Client: The target is the Fe2OG dioxygenase domain of isopenicillin N synthase from Flavobacterium sp.

Target sequence: LIRYPFLENYPPLKLGPDGEKLSFEHHQDVSLITVLYQTAIPNLQVETAEGYLDIPVSDEHFLVNCGTYMAHITNGYYPAPVHRVKYINAERLSIPFFANL

Starting minibinder: GRRYRVVFDKDSVSIFDENGNEIGRQKDDVVSLIDEDGVSSFELPRGGIFLLPIDLIKEDKNVKSEEELKDVLAYLTNVIIVAFLANLYKKLSQ

The two are predicted to dock like this:
């Protein structure tokens, strides 16, 4: 469970290599799959050949992505996307479930 | 994690829980979630990331308790994992 509260006194933030303000640096999940519920505030980006793209947000959908264990056992057939969390000064909720066998 | 039984048929894969109930099925690119109330289906994409409507599992989109959330997610993730592996197995068997 990850909660991102609204902060009146701004704490230090992390900048990505492209200058984007981040709450969580780029990473790959260490899981077979990850299922994420989050409030509908656009904050998640996935790395692509075109750079970081915003993932569409919805509190009516789970976001499902493969982790590094799935990429490993499938020899890359199902890749583990590199992703990061943008800093947004708004209260939000993020509930990841990291599934493994 | 729960133990599941996976049965490969000619053109489909069926997933059974420990009690022998069919809880999931895959045919082609379509994955079905099966419970007492019926069948909900979604298309499994070839990539490693996608959005999945919460109402596919026939529950309110607002989770009522942490235990209910964990149970729902365990069921969902187990079916999805088997579906991904079944797709890979089918590809390797072609």
């Amino acid at each position: 469970l990850i909660r991102y509260p609204f902060l009146e006194n701004y704490p230090p933030l992390k900048l990505g290599p492209d200058g984007e303000k981040l709450s969580f640096e780029h990473h790959q999940d260490v899981s077979l799959i990850t299922v994420l519920y989050q409030t509908a505030i656009p904050n998640l980006q996935v790395e692509t050949a075109e750079g970081y793209l915003d993932i569409p947000v919805s509190d009516e959908h789970f976001l499902v992505n493969c982790g590094t264990y799935m990429a490993h056992i499938t020899n890359g057939y199902y890749p583990a996307p590199v992703h990061r969390v943008k800093y947004i000064n708004a209260e939000r909720l993020s509930i990841p479930f990291f599934a493994n066998l | 994690g729960r133990r599941y039984r996976v049965v490969f048929d000619k053109d489909s894969v069926s997933i059974f829980d420990e009690n022998g109930n069919e809880i999931g099925r895959q045919k082609d690119d379509v994955v079905s979630l099966i419970d007492e109330d019926g069948v909900s289906s979604f298309e499994l994409p070839r990539g490693g990331i996608f959005l999945l409507p919460i109402d596919l599992i026939k529950e309110d989109k607002n989770v009522k308790s942490e235990e209910e959330l964990k149970d729902v997610l365990a069921y969902l993730t187990n079916v999805i994992i088997v579906a991904f592996l079944a797709n890979l197995y089918k590809k390797l068997s072609q």

Consultant: Every structure and every verdict on binding here is computed rather than measured.

Client: The first step changes the binder's P to L at position 53 and L to I at position 85. Is that a gain or a loss for binding?

Consultant: A predicted loss, so the starting design stays. Binder P53, on a strand, rests against target H61, while helical L85 grazes target M70 and I73. The variant cannot be placed reliably, leaving the cause unclear.

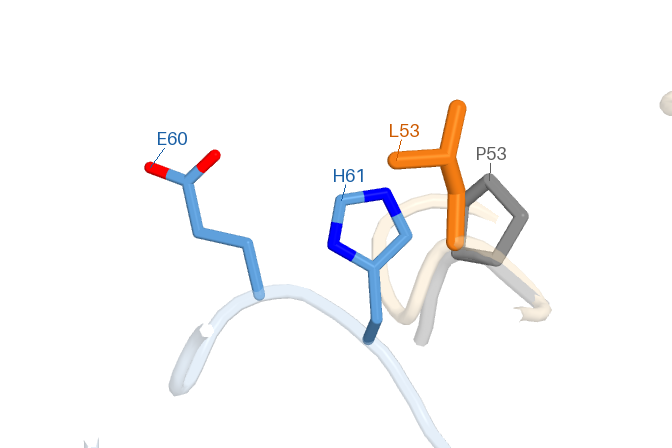
P to L at position 53 near target E60 and H61, with the old side chain gray, the new orange and target residues blue. Only one of the repeated predictions is pictured each time, with dashes for its possible hydrogen bonds; the description keeps to bonds found in a majority of the models.

Client: Summarise the effect of L to I at position 85 alone.

Consultant: Essentially unaltered predicted binding, and the edit is dropped. Isoleucine loses leucine's faint contacts at little cost, which suggests that replacing the rigid proline causes the previous loss.

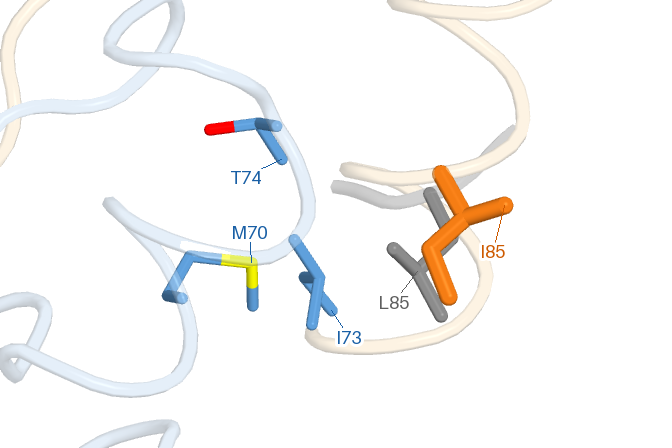
L to I at position 85 near target M70, I73 and T74.

Client: Any penalty from G to F at position 47, F to V at 50 and T to I at 77?

Consultant: Yes, a predicted penalty, so none is kept. In the binder, loop G47 skims target Y78, strand F50 pairs backbones with target V64 and leans on it, and helical T77 meets target I33, V35, F97 and A99. No dependable arrangement emerges afterwards; lost packing and crowding are both possible.

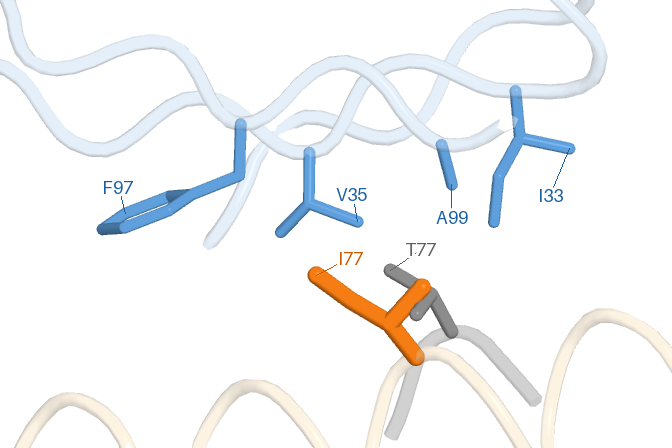
T to I at position 77 near target I33, V35, F97 and A99.

Client: Does I to L at position 81 strengthen or weaken the complex?

Consultant: Neither, by prediction, so isoleucine stays. This helix position keeps target L32 but loses I33. Contacts also shift elsewhere, with binder L69 reaching target Y37, perhaps in compensation.

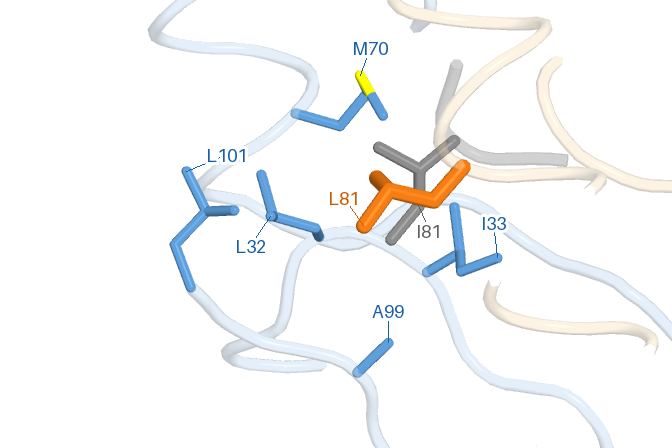
I to L at position 81 near target L32, I33, M70, A99 and L101.

Client: Do L to F at position 51, L to K at 52 and I to V at 54 tighten or loosen the modelled complex?

Consultant: They loosen it in the model and are discarded. Binder strand residues L51 and L52 cover target H61, L63 and V64, and loop I54 nestles among target Y37, E60, H61 and F62. Lysine's charge may suit this largely nonpolar surface poorly, but with combined edits and no trustworthy structure, that is conjecture.

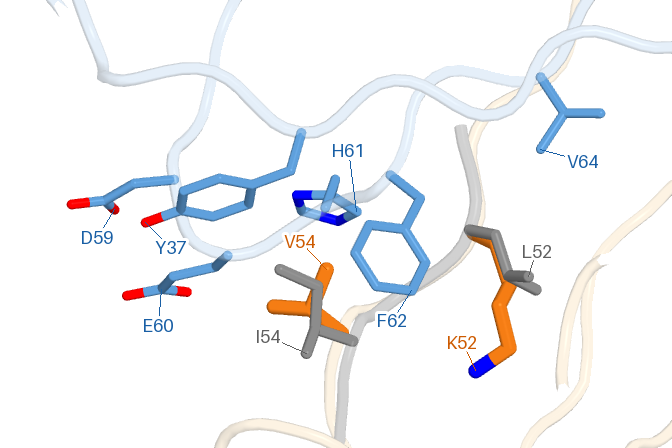
I to V at position 54 and L to K at 52 near target Y37, H61, F62 and V64.

Client: Tighter or looser after I to Q at position 49, I to W at 57 and F to S at 84?

Consultant: Predicted looser, so these go too. Binder strand residue I49 touches target L63, N65 and P81, loop I57 brushes target F62, and helical F84 lies against target I33, C66, M70 and Y78. The variant's placement is uncertain; two polar replacements plausibly sacrifice hydrophobic packing, though the bulky tryptophan may contribute.

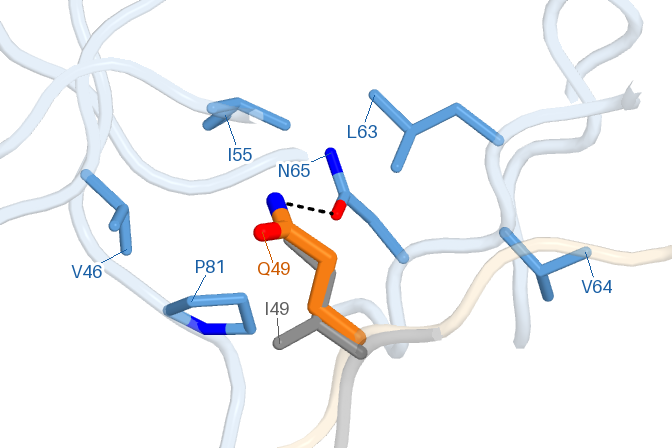
I to Q at position 49 near target L63, N65 and P81.

Client: Is L to F at position 88 a gain or a loss?

Consultant: A wash in the predictions, so leucine stays. Both side chains reach from the helix to target T74 and Y77, and the ring finds no new partner.

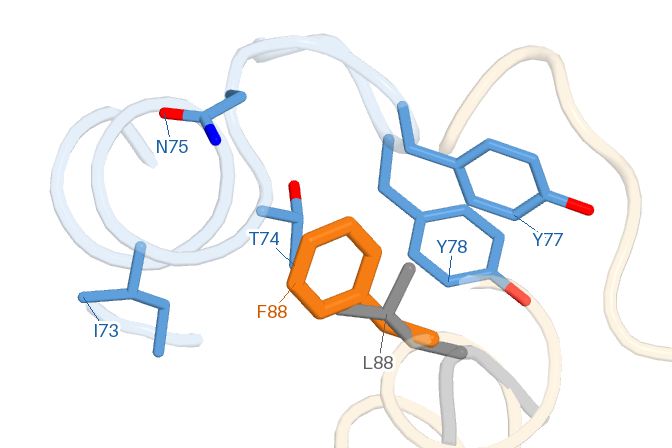
L to F at position 88 near target T74, Y77 and Y78.

Client: Sum up the effect of D to L at position 60.

Consultant: Enhanced predicted binding, making this the best design so far. Aspartate, in the binder's first helix, has no lasting contact, whereas leucine reaches target F62. Covering that ring with a nonpolar group probably helps, even though binder N87 loses its hydrogen bond to target Y78.

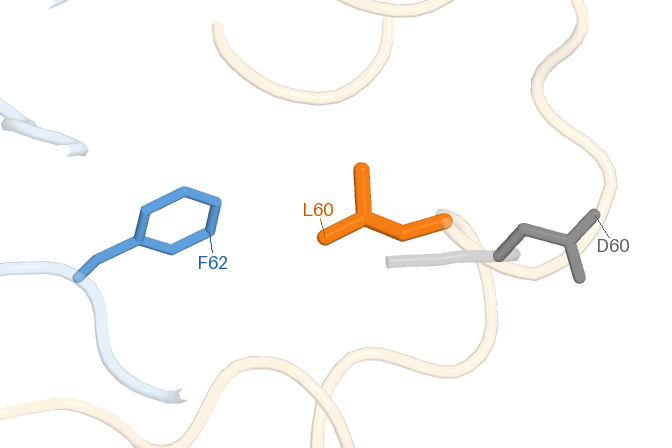
D to L at position 60 near target F62, with the old binder laid onto the new pose.

Client: Any penalty from T to A at position 77 with L to I at 85?

Consultant: None predicted, and no bonus, so neither is kept. Alanine holds target I33 and F97 but gives up V35 and A99. Binder position 85 stays peripheral, now grazing only target I73.

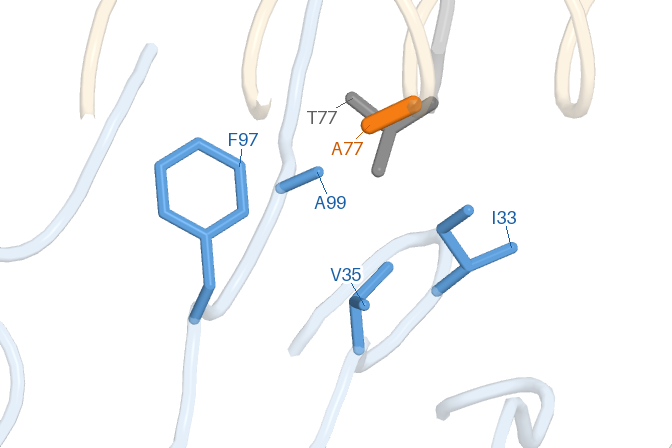
T to A at position 77 near target I33, V35, F97 and A99.

Client: Do L to N at position 52 and F to M at 84 strengthen or weaken the complex?

Consultant: They weaken the modelled complex and are dropped. Asparagine keeps the backbone hydrogen bond to target F62, but its packing moves from V64 to F62. Methionine retains target M70 and Y78 while losing I33 and C66. Contacts with target H61 and Y37 also slip, although others form. Poorer hydrophobic coverage from either edit could be responsible.

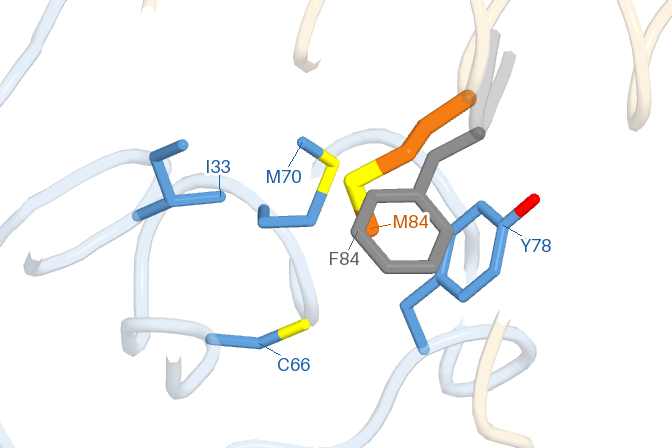
F to M at position 84 near target I33, C66, M70 and Y78.

Client: Does T to A at position 77 alone tighten or loosen the complex?

Consultant: Neither; modelled binding is about the same, and threonine stays. The smaller alanine again loses target V35 and A99, so those contacts appear dispensable.

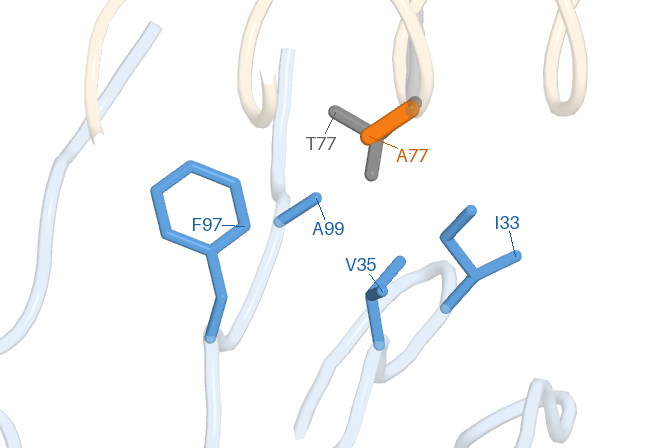
T to A at position 77 beside target I33, V35, F97 and A99.

Client: Tighter or looser after A to T at position 74, N to R at 78 and L to A at 88?

Consultant: Predicted tighter, and all three helix edits carry forward. Binder position 74 still skims target F97, and 78 loses its faint contacts. A88 adds target Y78 to T74 and Y77, perhaps because a small side chain lets the helix settle closer. Binder I57 and L85 now engage target F62 and M70 respectively, and binder N87 regains its hydrogen bond. No single edit can take the credit.

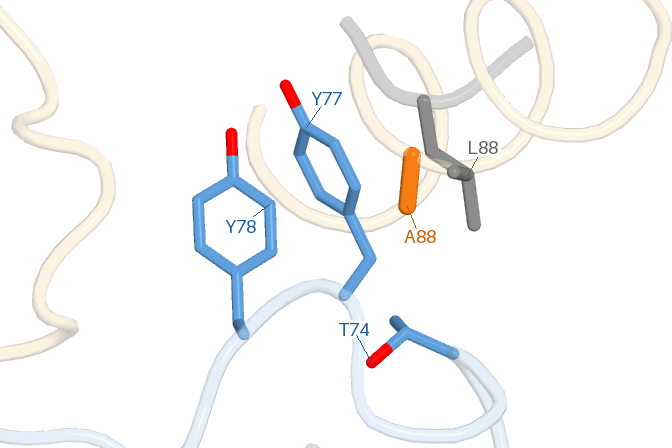
L to A at position 88 near target T74, Y77 and Y78.

Client: Is G to S at position 47 with T to A at 74 a gain or a loss?

Consultant: A predicted gain, and both join the best design so far. Before and after, binder position 47 only brushes target P79 and P81, and 74 skims target F97. The contacts don't explain this result.

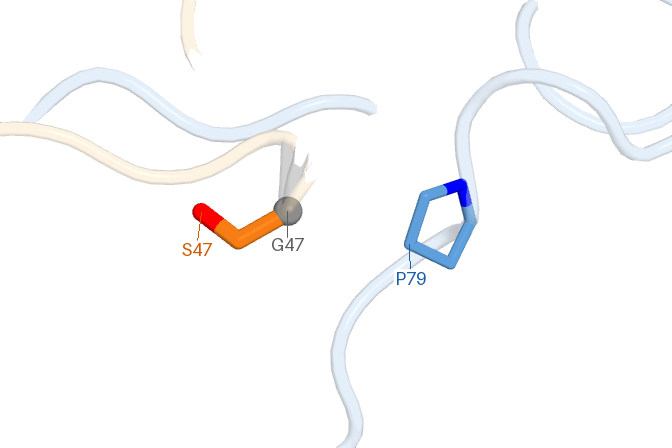
G to S at position 47 near target P79.

Client: Summarise the step with I to L at position 54, R to I at 78 and L to I at 85.

Consultant: Enhanced computed binding, so all are kept. Binder L54 preserves the same partners and the backbone hydrogen bond to target E60. Position 78 trades a light touch on target N100 for one on L101, I85 maintains target M70 and I73, and binder L92 gains target Y77. A better nonpolar fit is plausible, but no edit is isolated.

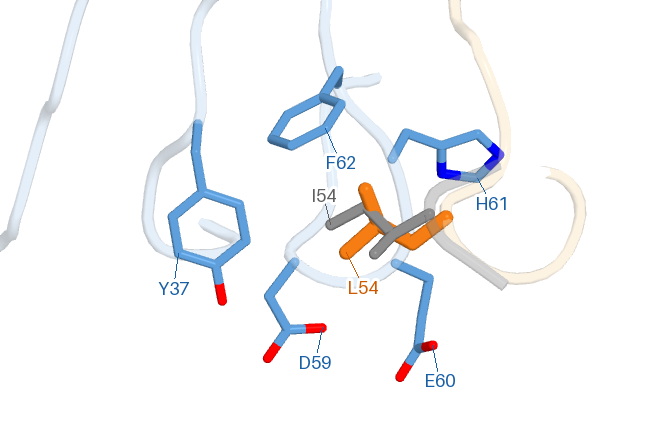
I to L at position 54 near target Y37, E60, H61 and F62.

Client: Any penalty from R to Y at position 46, S to K at 47 and I to F at 85?

Consultant: Yes, a large predicted penalty, and none is kept. Binder loop residue R46 lies against target Y77 and hydrogen bonds to its backbone, whereas tyrosine merely grazes Y77 and Y78. Binder position 47 stays marginal, and F85 loses target M70 and I73, possibly because its ring fits poorly. Either loss could matter.

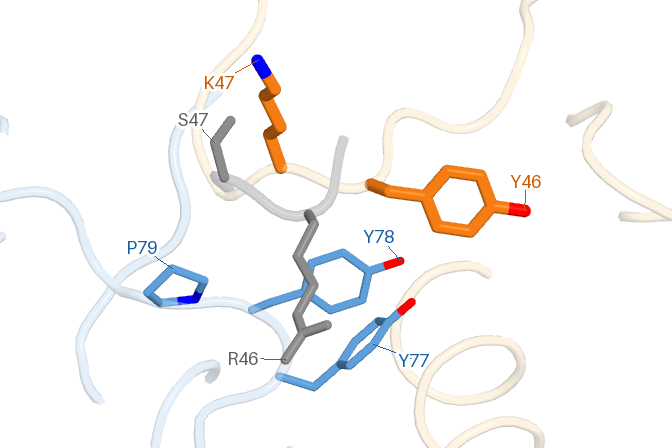
R to Y at position 46 and S to K at 47 near target Y77, Y78 and P79.

Client: Does R to K at position 46 strengthen or weaken the complex?

Consultant: Neither, in the model, so arginine stays. Lysine loses the hydrogen bond but still rests on target Y77, suggesting that a long, positively charged side chain suffices without that bond.

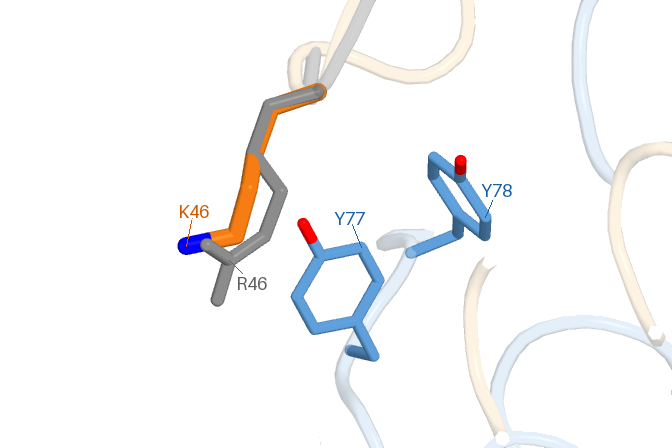
R to K at position 46 near target Y77 and Y78.

Client: Which design is best overall?

Consultant: The one carrying S47, L54, L60, I78, I85 and A88. Its predicted binding is far better than the start's, with a confidently modelled interface.

Its sequence: GRRYRVVFDKDSVSIFDENGNEIGRQKDDVVSLIDEDGVSSFELPRSGIFLLPLDLIKELKNVKSEEELKDVLAYLTIVIIVAFIANAYKKLSQ

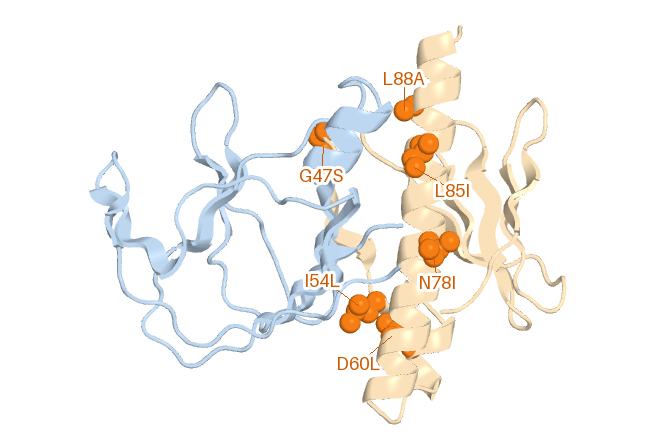
The whole final complex, target pale blue and binder pale orange, with side chains that differ from the start as orange spheres.

Client: What does this target want from a binder?

Consultant: The predictions favor backbone pairing from binder positions 48, 50, 52 and 54 to target C66, V64, F62 and E60, with nonpolar side chains from 49 to 54, probably including proline at 53. Leucine at binder position 60, against target F62, is the only gain traced to a single edit.

Along the binder's helix, they favor aliphatic residues at 80, 81 and 85 and phenylalanine at 84, facing the patch around target I33 and M70. Position 77 accepts threonine or alanine; alanine suits 88, where added bulk brings nothing. Arginine or lysine at binder position 46 covers target Y77.

They disfavor polar replacements at binder positions 49, 52 and 84, and aromatic ones at 46 and 85, although each of those warnings rests on edits made together.